Side-chain changes in a minibinder for a Jiangella DUF222 domain-containing protein

The target was a DUF222 domain-containing protein from Jiangella, possibly a single domain of the full protein.

Target sequence: MNRPGDHPSAAWASLAPGTVLNAVLETFDAPALSRRDLPRVAAAHQRQGAHLDAMQARVIAELAGRTEPPGGPATAVTIAETLHVELDAATELVSLAVDLVTGLPATLTALDDGSITLPKARLIAHRTRRLGPATRAAVEAVALARAPELTETQLRRWLDDAMTPSNGENGENGEDRASS

Starting binder, 74 residues: SEEDEEDRAWLAILRAILALFQEQLRENQAIARNTGDGGERARALAMIRVFRDGIADTREEMRATRERLRARRQ

Predicted starting complex, target first:
């Protein structure tokens, strides 16, 4: 057996997500993996899962585009029934999928290649939703340069800080709601 | 008014975003001038375009927001 746990090299660790990586992952026997390889296999599963989430987002967005005008409830109802999830969760999933496909192509690509997770993609989508297209794309680019190396909490902080006035002093902006 | 407070808060966010883009533009312009690596130069030039477009779009939104504030004060 030529399993990664038995190998002199870890060529599988650099495989892009997709059919080949999935086939390799399915050959692993967790008890037989070395202590060194266990976290690497876990990470490879995370990348493969992100890729599948990107594929699912494309399917859901396609359904939404065919079913009704954007933002209508029918797609979320169908997804809730088909996946056996709560309507609120289905609504969020559909909204995110459409948003990624139509407004955040770089984020969708990063999800597809496994460099970010779905929670990180959701965070970028939520924090940039109000921005105009070119502004959103520029924030997206800066966020994606950092997101692979940050935890979700760190990415949230970074995005919030990037959109917070640099000094935060109320006196300088006499129009602040707090009216200092 | 509540609408004025929202627009002022929005302007503050847009100013922060604009400052971020200007910093990123400056950094990528420096990379494009100084690098000897063609791949790095190509990526920096692509990023310059992204941030120039973002700056223009952000400034347009700021202008529209300021105009809303002005219109309501009359």
């Amino acid at each position: 057996m030529n399993r990664p746990g038995d190998h002199p090299s870890a060529a599988w660790a650099s495989l892009a997500p997709g059919t080949v990586l999935n086939a390799v992952l399915e050959t692993f026997d967790a008890p037989a993996l070395s202590r060194r390889d266990l976290p690497r296999v876990a990470a490879a599963h995370q990348r493969q899962g992100a890729h599948l989430d990107a594929m699912q987002a494309r399917v859901i967005a396609e359904l939404a585009g065919r079913t009704e005008p954007p933002g209508g409830p029918a797609t979320a109802v169908t997804i809730a029934e088909t996946l056996h999830v709560e309507l609120d969760a289905a609504t969020e999933l559909v909204s995110l999928a459409v948003d990624l496909v139509t407004g955040l192509p770089a984020t969708l690509t990063a999800l597809d290649d496994g460099s970010i997770t779905l929670p990180k993609a959701r965070l970028i989508a939520h924090r940039t939703r109000r921005l105009g297209p070119a502004t959103r794309a520029a924030v997206e680019a800066v966020a994606l340069a950092r997101a692979p190396e940050l935890t979700e909490t760190q990415l949230r902080r970074w995005l919030d800080d990037a959109m917070t006035p640099s000094n935060g002093e109320n006196g300088e902006n006499g129009e602040d709601r707090a009216s200092s | 008014s509540e609408e004025d407070e929202e627009d002022r808060a929005w302007l503050a966010i847009l100013r922060a975003i604009l400052a971020l883009f200007q910093e990123q533009l400056r950094e990528n312009q420096a990379i494009a001038r100084n690098t000897g690596d063609g791949g790095e130069r190509a990526r920096a030039l692509a990023m310059i375009r992204v941030f120039r477009d973002g700056i223009a779009d952000t400034r347009e939104e700021m202008r529209a927001t300021r105009e809303r504030l002005r219109a309501r004060r009359q």

All structures were computed, and whether a mutation strengthened, weakened or maintained binding was likewise predicted rather than measured.

1. With the starting binder as the reference, the first variant changed Asp53 to Asn, at a position in the binder's second helix that only grazed Ala134 of the target. The mutation was predicted to be harmless. Asn53 made the same glancing contact. Replacing a carboxylate with an amide removes a charge while preserving shape, so the charge here probably contributed little.

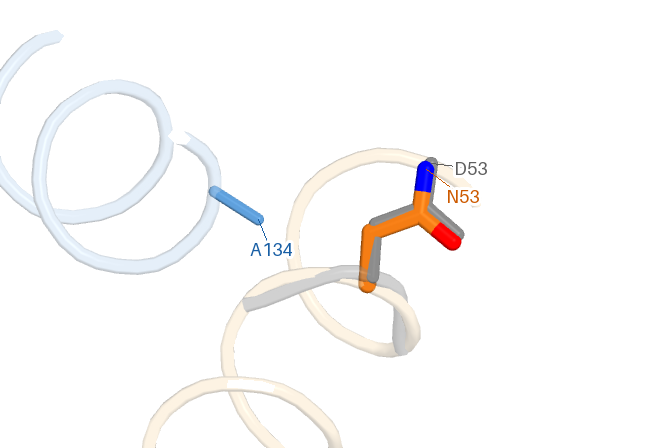
Asp53 to Asn beside target Ala134, with the old side chain in gray, the new one in orange and target residues in blue. In every panel, a dashed line is a polar contact in that particular model; a bond that most other predictions lack is treated as absent in the text.

2. The next variant changed Glu6 to Met, near the start of the binder's first helix, where the glutamate had no lasting contact with the target. It ranked far lower than the reference, and the binder could no longer be placed on the target with confidence. The contacts did not explain this. A glutamate near a helix's amino terminus can stabilize the helix, but such a role here remained conjecture.

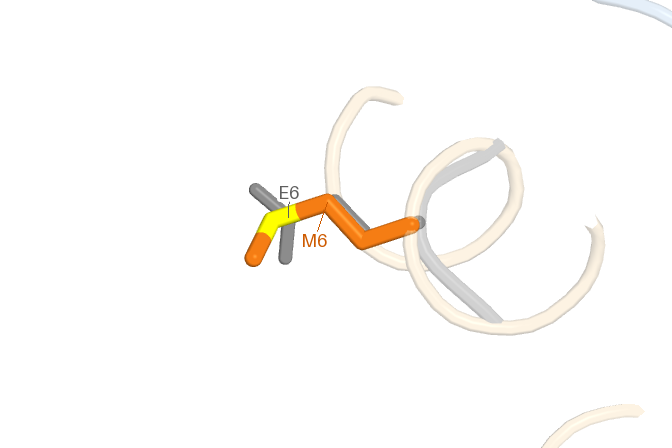
Glu6 to Met, with the variant laid onto the earlier design's pose and no target residue near enough to draw.

3. Arg8, also in the first helix and also without a steady partner on the target, was changed to Lys. The prediction was essentially unchanged. Lys8 stayed clear of the target too, and one long, positively charged side chain apparently served as well as another.

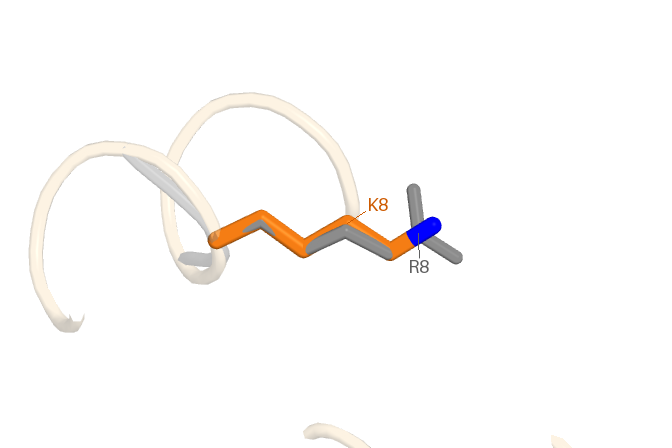
Arg8 to Lys, with the old binder laid onto the new pose and no target residue near enough to draw.

4. The mutation Gln24 to Met altered a residue of the binder's first helix that rested against target Val142. This variant came out behind in the prediction, and glutamine was retained. Met24 still lay against Val142, so no lost contact accounted for the result. The position was also near the target's charged Arg146, and a long, flexible, nonpolar side chain may have been a poor match for those mixed surroundings.

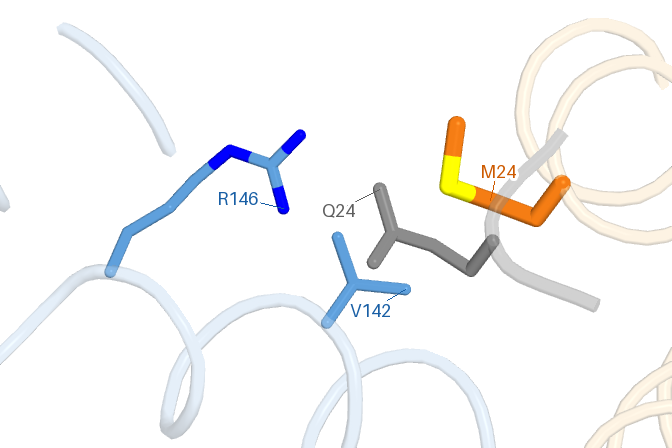
Gln24 to Met, shown with target Val142 and Arg146.

5. In the first helix, Arg15 brushed Asn173 in the target's carboxy-terminal tail, and the variant changed Arg15 to Lys. It ranked level with the reference and was not carried forward. Lys15 formed a hydrogen bond to the backbone of target Glu175. The tail is rich in glycine and polar residues and is probably mobile, which could explain why a new bond to it counted for so little.

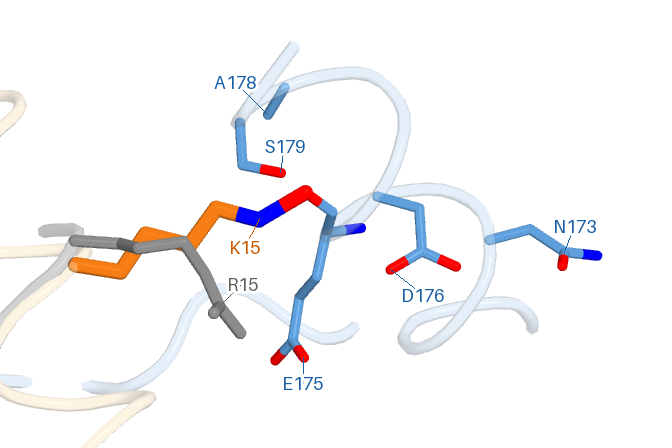
Arg15 to Lys, shown with target Asn173, Glu175, Asp176, Ala178 and Ser179.

6. The change of Ala16 to Val enlarged a side chain in the first helix that sat against target Met163 and Thr164. The result was a large predicted loss, with no reliable arrangement of the complex. The alanine probably occupied a close approach between the two chains, leaving no room for two more methyl groups. Valine also branches next to the backbone and suits a helix less well than alanine, which may have added to the cost.

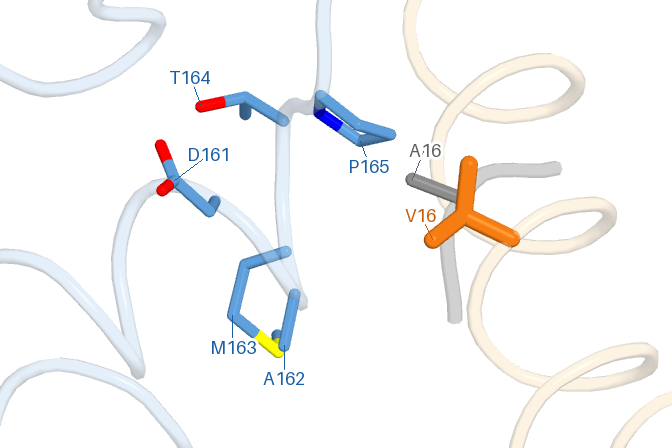
Ala16 to Val, shown with target Asp161, Ala162, Met163, Thr164 and Pro165.

7. Phe21, whose ring projected from the binder's first helix onto target Thr135, Ala138 and Val139, was changed to His. The mutation was predicted to impair binding severely, and the model gave no dependable placement for the binder. Histidine keeps a flat ring but brings two nitrogens that need hydrogen-bonding partners. A patch made largely of methyl groups offers few, so the likely fault was polarity at a nonpolar site.

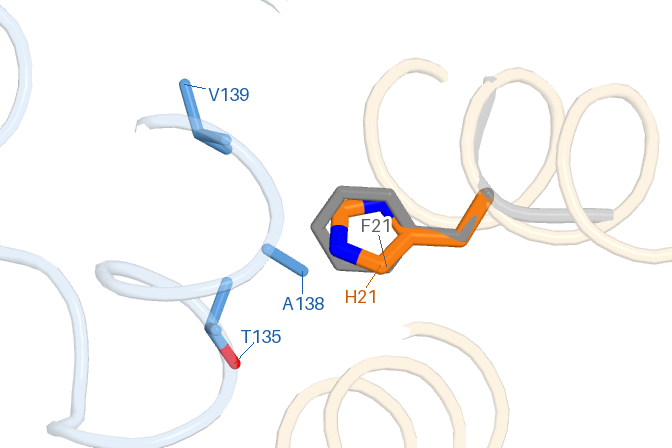
Phe21 to His, with the variant laid onto the earlier design's pose beside target Thr135, Ala138 and Val139.

8. Another variant at the binder's contact with target Val142 changed Gln24 to Glu. It ranked higher and became the reference. Glu24 kept the contact with Val142, as expected of a side chain with nearly the same shape. Its negative charge may have suited the nearby Arg146 of the target, although this model showed no steady salt bridge and the contacts alone did not explain the gain.

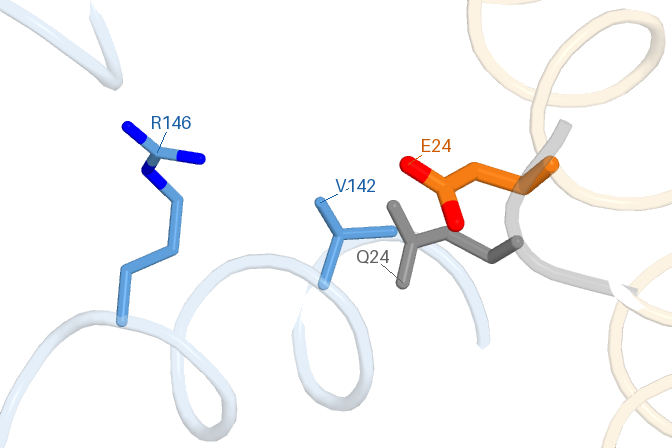
Gln24 to Glu, shown with target Val142 and Arg146.

9. On the Glu24 reference, Gly54 to Leu added a side chain where the binder's second helix lightly touched target Ala134, Thr135 and Ala138. The variant fell far behind in the prediction and yielded no trustworthy model of the complex. Glycine lets helices approach each other very closely, so its sparse contacts need not have meant spare room. Leucine probably collided with the target helix and kept the neighboring binder residues from their partners.

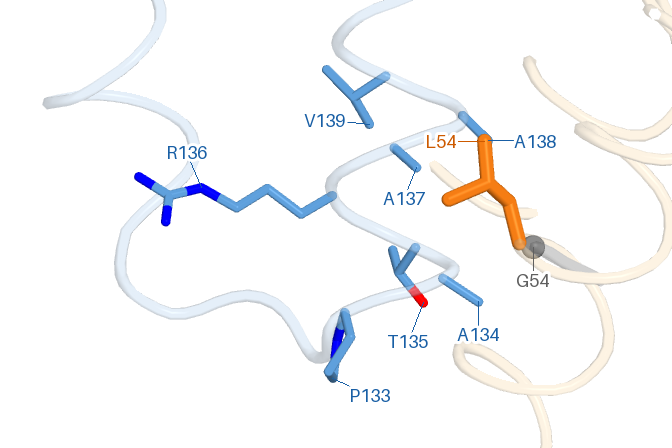
Gly54 to Leu, with the variant laid onto the earlier design's pose beside target residues Pro133 through Val139.

10. The mutation Asp57 to Ile replaced a residue of the second helix that lay against target Gly132 and Ala134. The aspartate also made hydrogen bonds to the backbone of Ala134 and Thr135 and to the Thr135 side chain. The change was predicted to be very harmful, and the binder's position became uncertain. These target residues lie at the start of a helix, where backbone NH groups lack partners within the helix and a carboxylate can cap them. Isoleucine cannot accept hydrogen bonds with its side chain, and the loss of this cap was the likely cause.

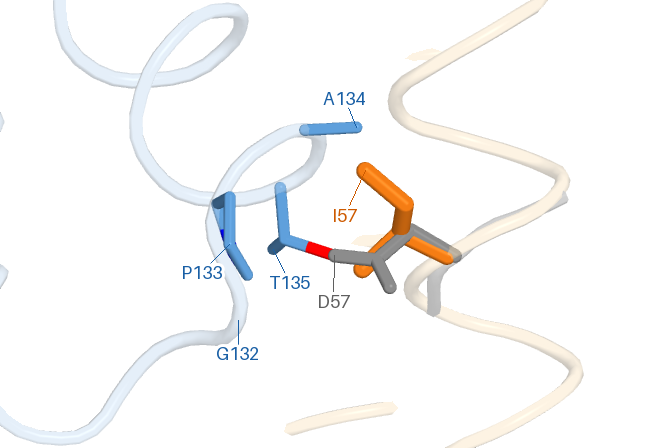
Asp57 to Ile, with the variant laid onto the earlier design's pose beside target Gly132, Pro133, Ala134 and Thr135.

11. Val50, in the binder's second helix, touched target Ala138 and was changed to Leu. This brought a predicted gain, and the variant, carrying Glu24 and Leu50, became the reference. Leu50 reached Ala137 as well as Ala138. The small alanine side chains leave a shallow nonpolar surface that the longer leucine probably covered more fully, and its greater preference for helices may also have helped.

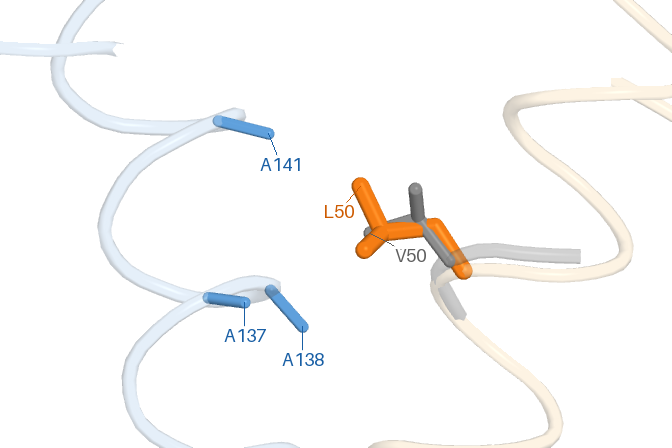
Val50 to Leu, shown with target Ala137, Ala138 and Ala141.

12. The next mutation, Phe21 to Leu, removed the binder's aromatic ring from target Thr135, Ala138 and Val139. The variant came out ahead in the prediction, and Leu21 joined Glu24 and Leu50 in the reference. Leu21 itself leaned only on Ala138, but binder Leu20 now met target Trp158, and the backbone of binder Gly54 formed a hydrogen bond to Thr135. A smaller side chain that was still nonpolar, unlike histidine, may have let the binder settle more closely. The benefit thus seemed to arise at positions other than the mutated one.

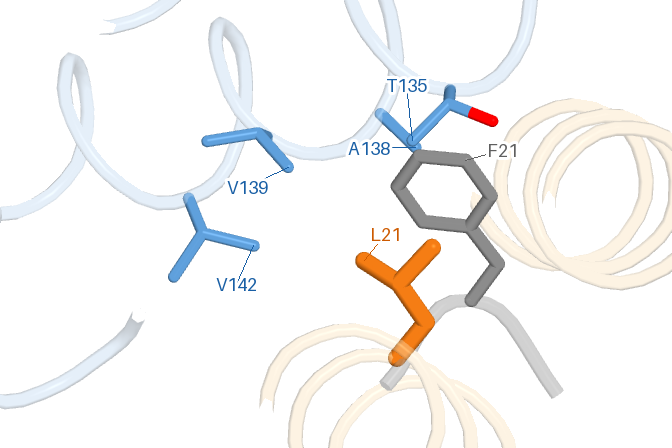
Phe21 to Leu, shown with target Thr135, Ala138, Val139 and Val142.

13. The change of Asp57 to Glu lengthened the binder side chain that touched target Gly132, Ala134 and Thr135 and was hydrogen-bonded to the last two. The predicted effect was neutral, so aspartate stayed. Glu57 preserved the hydrogen bonds and lay against Gly132, Pro133 and Ala134, while binder Ala16 regained contact with Thr164. Set beside the isoleucine variant, this suggested that the carboxylate mattered more than the exact length of the side chain.

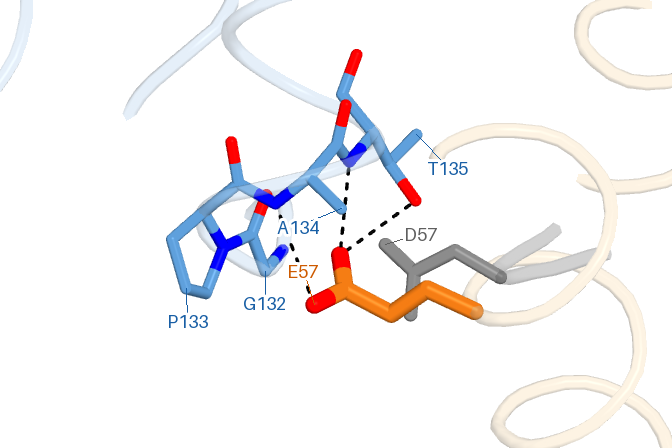
Asp57 to Glu, shown with target Gly132, Pro133, Ala134 and Thr135.

14. At the first helix's contact with target Ala138, Leu21 was changed to Ile. The variant ranked alongside the reference, which kept its leucine. Ile21 touched the same alanine, and binder Leu50 and Phe51 both picked up contacts with target Ala141 without any predicted benefit. The site appeared to accept a medium-sized aliphatic residue with either pattern of branching.

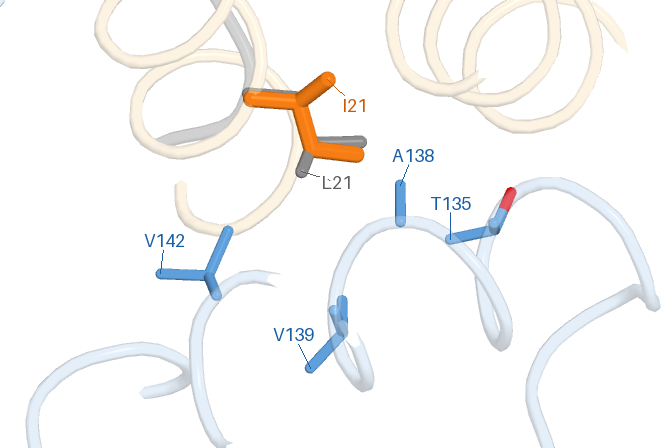
Leu21 to Ile, shown with target Thr135, Ala138, Val139 and Val142.

15. The mutation Arg26 to Trp placed a large aromatic group at a position in the first helix that had no persistent contact with the target. Neither a gain nor a loss was predicted, and arginine remained. Trp26 found no steady partner either. A large nonpolar surface presumably had little to offer without a matching surface to lie against.

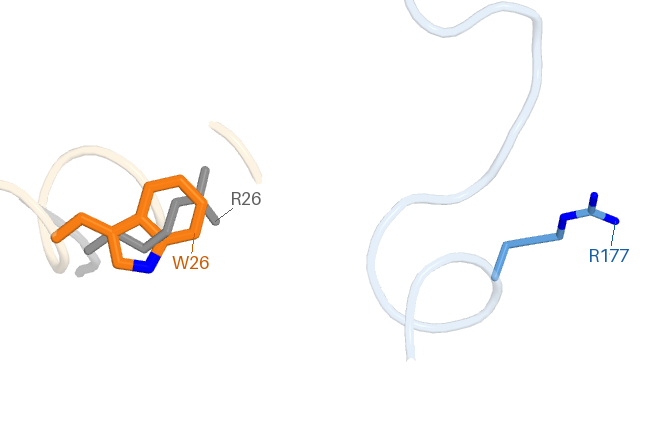
Arg26 to Trp, shown with target Arg177.

16. In the current reference, binder Glu24 rested on target Val142 and formed a salt bridge with Arg146, and the variant changed Glu24 to Pro. It drew about even in the prediction, so glutamate was kept. Pro24 held the Val142 contact but lost the salt bridge. Meanwhile, binder Ile17 gained contacts with target Thr135 and Val139, and binder Leu20 with Ala162. Proline often bends a helix, and a small shift may have supplied enough packing to offset the lost charge pair. The salt bridge therefore did not appear indispensable.

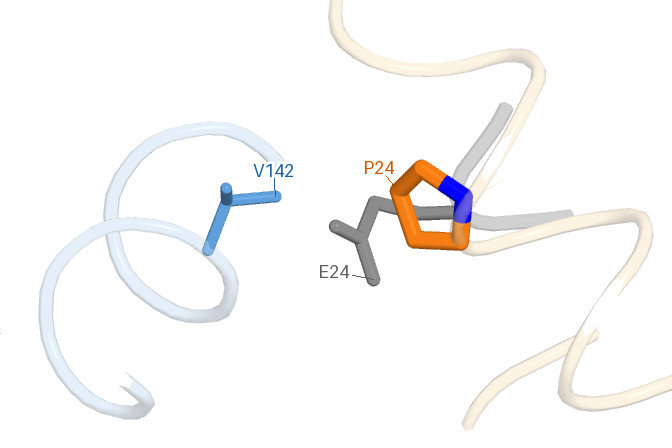
Glu24 to Pro, with the old binder laid onto the new pose beside target Val142.

17. Ile17, which reached from the binder's first helix to target Leu131 and Met163, was changed to Ala. The mutation was predicted to impair binding greatly. Ala17 lost both partners and merely skimmed Ala162, and a new contact between binder Leu21 and target Val139 did not compensate. The isoleucine had probably filled a hydrophobic space between two separate stretches of the target, one that a single methyl group left largely empty.

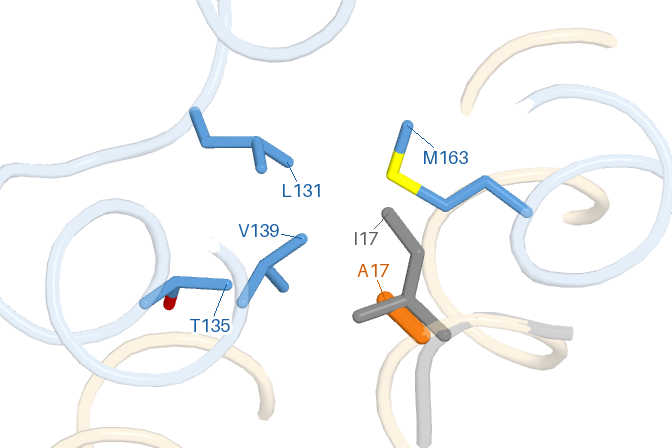
Ile17 to Ala, shown with target Leu131, Thr135, Val139 and Met163.

18. The change of Gln22 to Lys added a positive charge at a position in the first helix with no regular contact with the target. It was predicted to be harmless but brought no advantage, and the reference stood. Lys22 also stayed out of the interface, consistent with an exposed site that accepted either polar side chain.

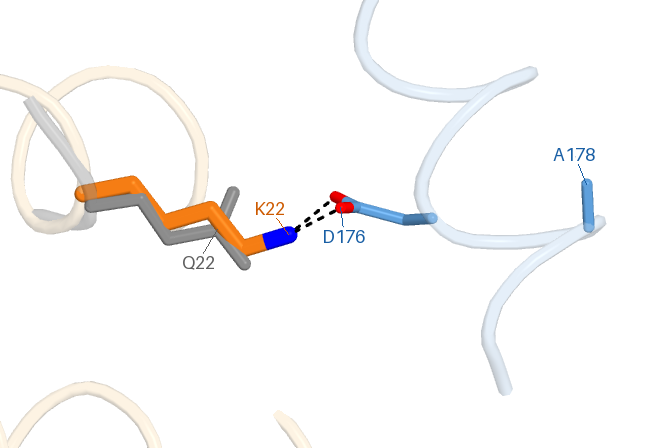
Gln22 to Lys, shown with target Asp176 and Ala178.

The best design overall was variant 12, which combined Phe21 to Leu, Gln24 to Glu and Val50 to Leu. It ranked far higher than the starting binder, and its interface was predicted with confidence.

Final binder sequence: SEEDEEDRAWLAILRAILALLQEELRENQAIARNTGDGGERARALAMIRLFRDGIADTREEMRATRERLRARRQ

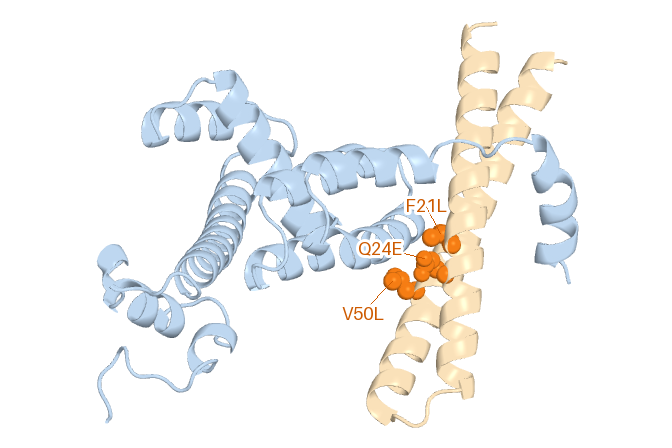
The whole final complex, with the target in pale blue, the binder in pale orange and the side chains that differ from the start as orange spheres.

Against this target, the predictions favored a close, mostly nonpolar interface with a polar anchor. On the binder's first helix, they called for a substantial hydrophobic residue at position 17, against target Leu131 and Met163, and a small one at position 16. Position 21 did best with leucine or isoleucine over target Ala138. At position 24, beside target Val142 and Arg146, glutamate was preferred to glutamine and methionine, although proline matched it.

On the second helix, the predictions favored leucine at position 50 over target Ala137 and Ala138, glycine at position 54, and aspartate or glutamate at position 57 to cap the target helix at Ala134 and Thr135. Other binder residues completed the modelled interface but were never varied: Trp10 on target Arg130 and Leu131, Ala12 on Pro165, Leu20 on Val142 and Trp158, Phe51 on Ala138 and Val142, and Thr58 hydrogen-bonded to Thr135.

The changes to avoid, as predicted, were added bulk at binder positions 16 and 54, a cavity at 17, a polar ring at 21, methionine at 24 and loss of the carboxylate at 57. Mutations outside the main interface generally made little predicted difference, but the large loss with Glu6 to Met argued against assuming that every such position was free to change.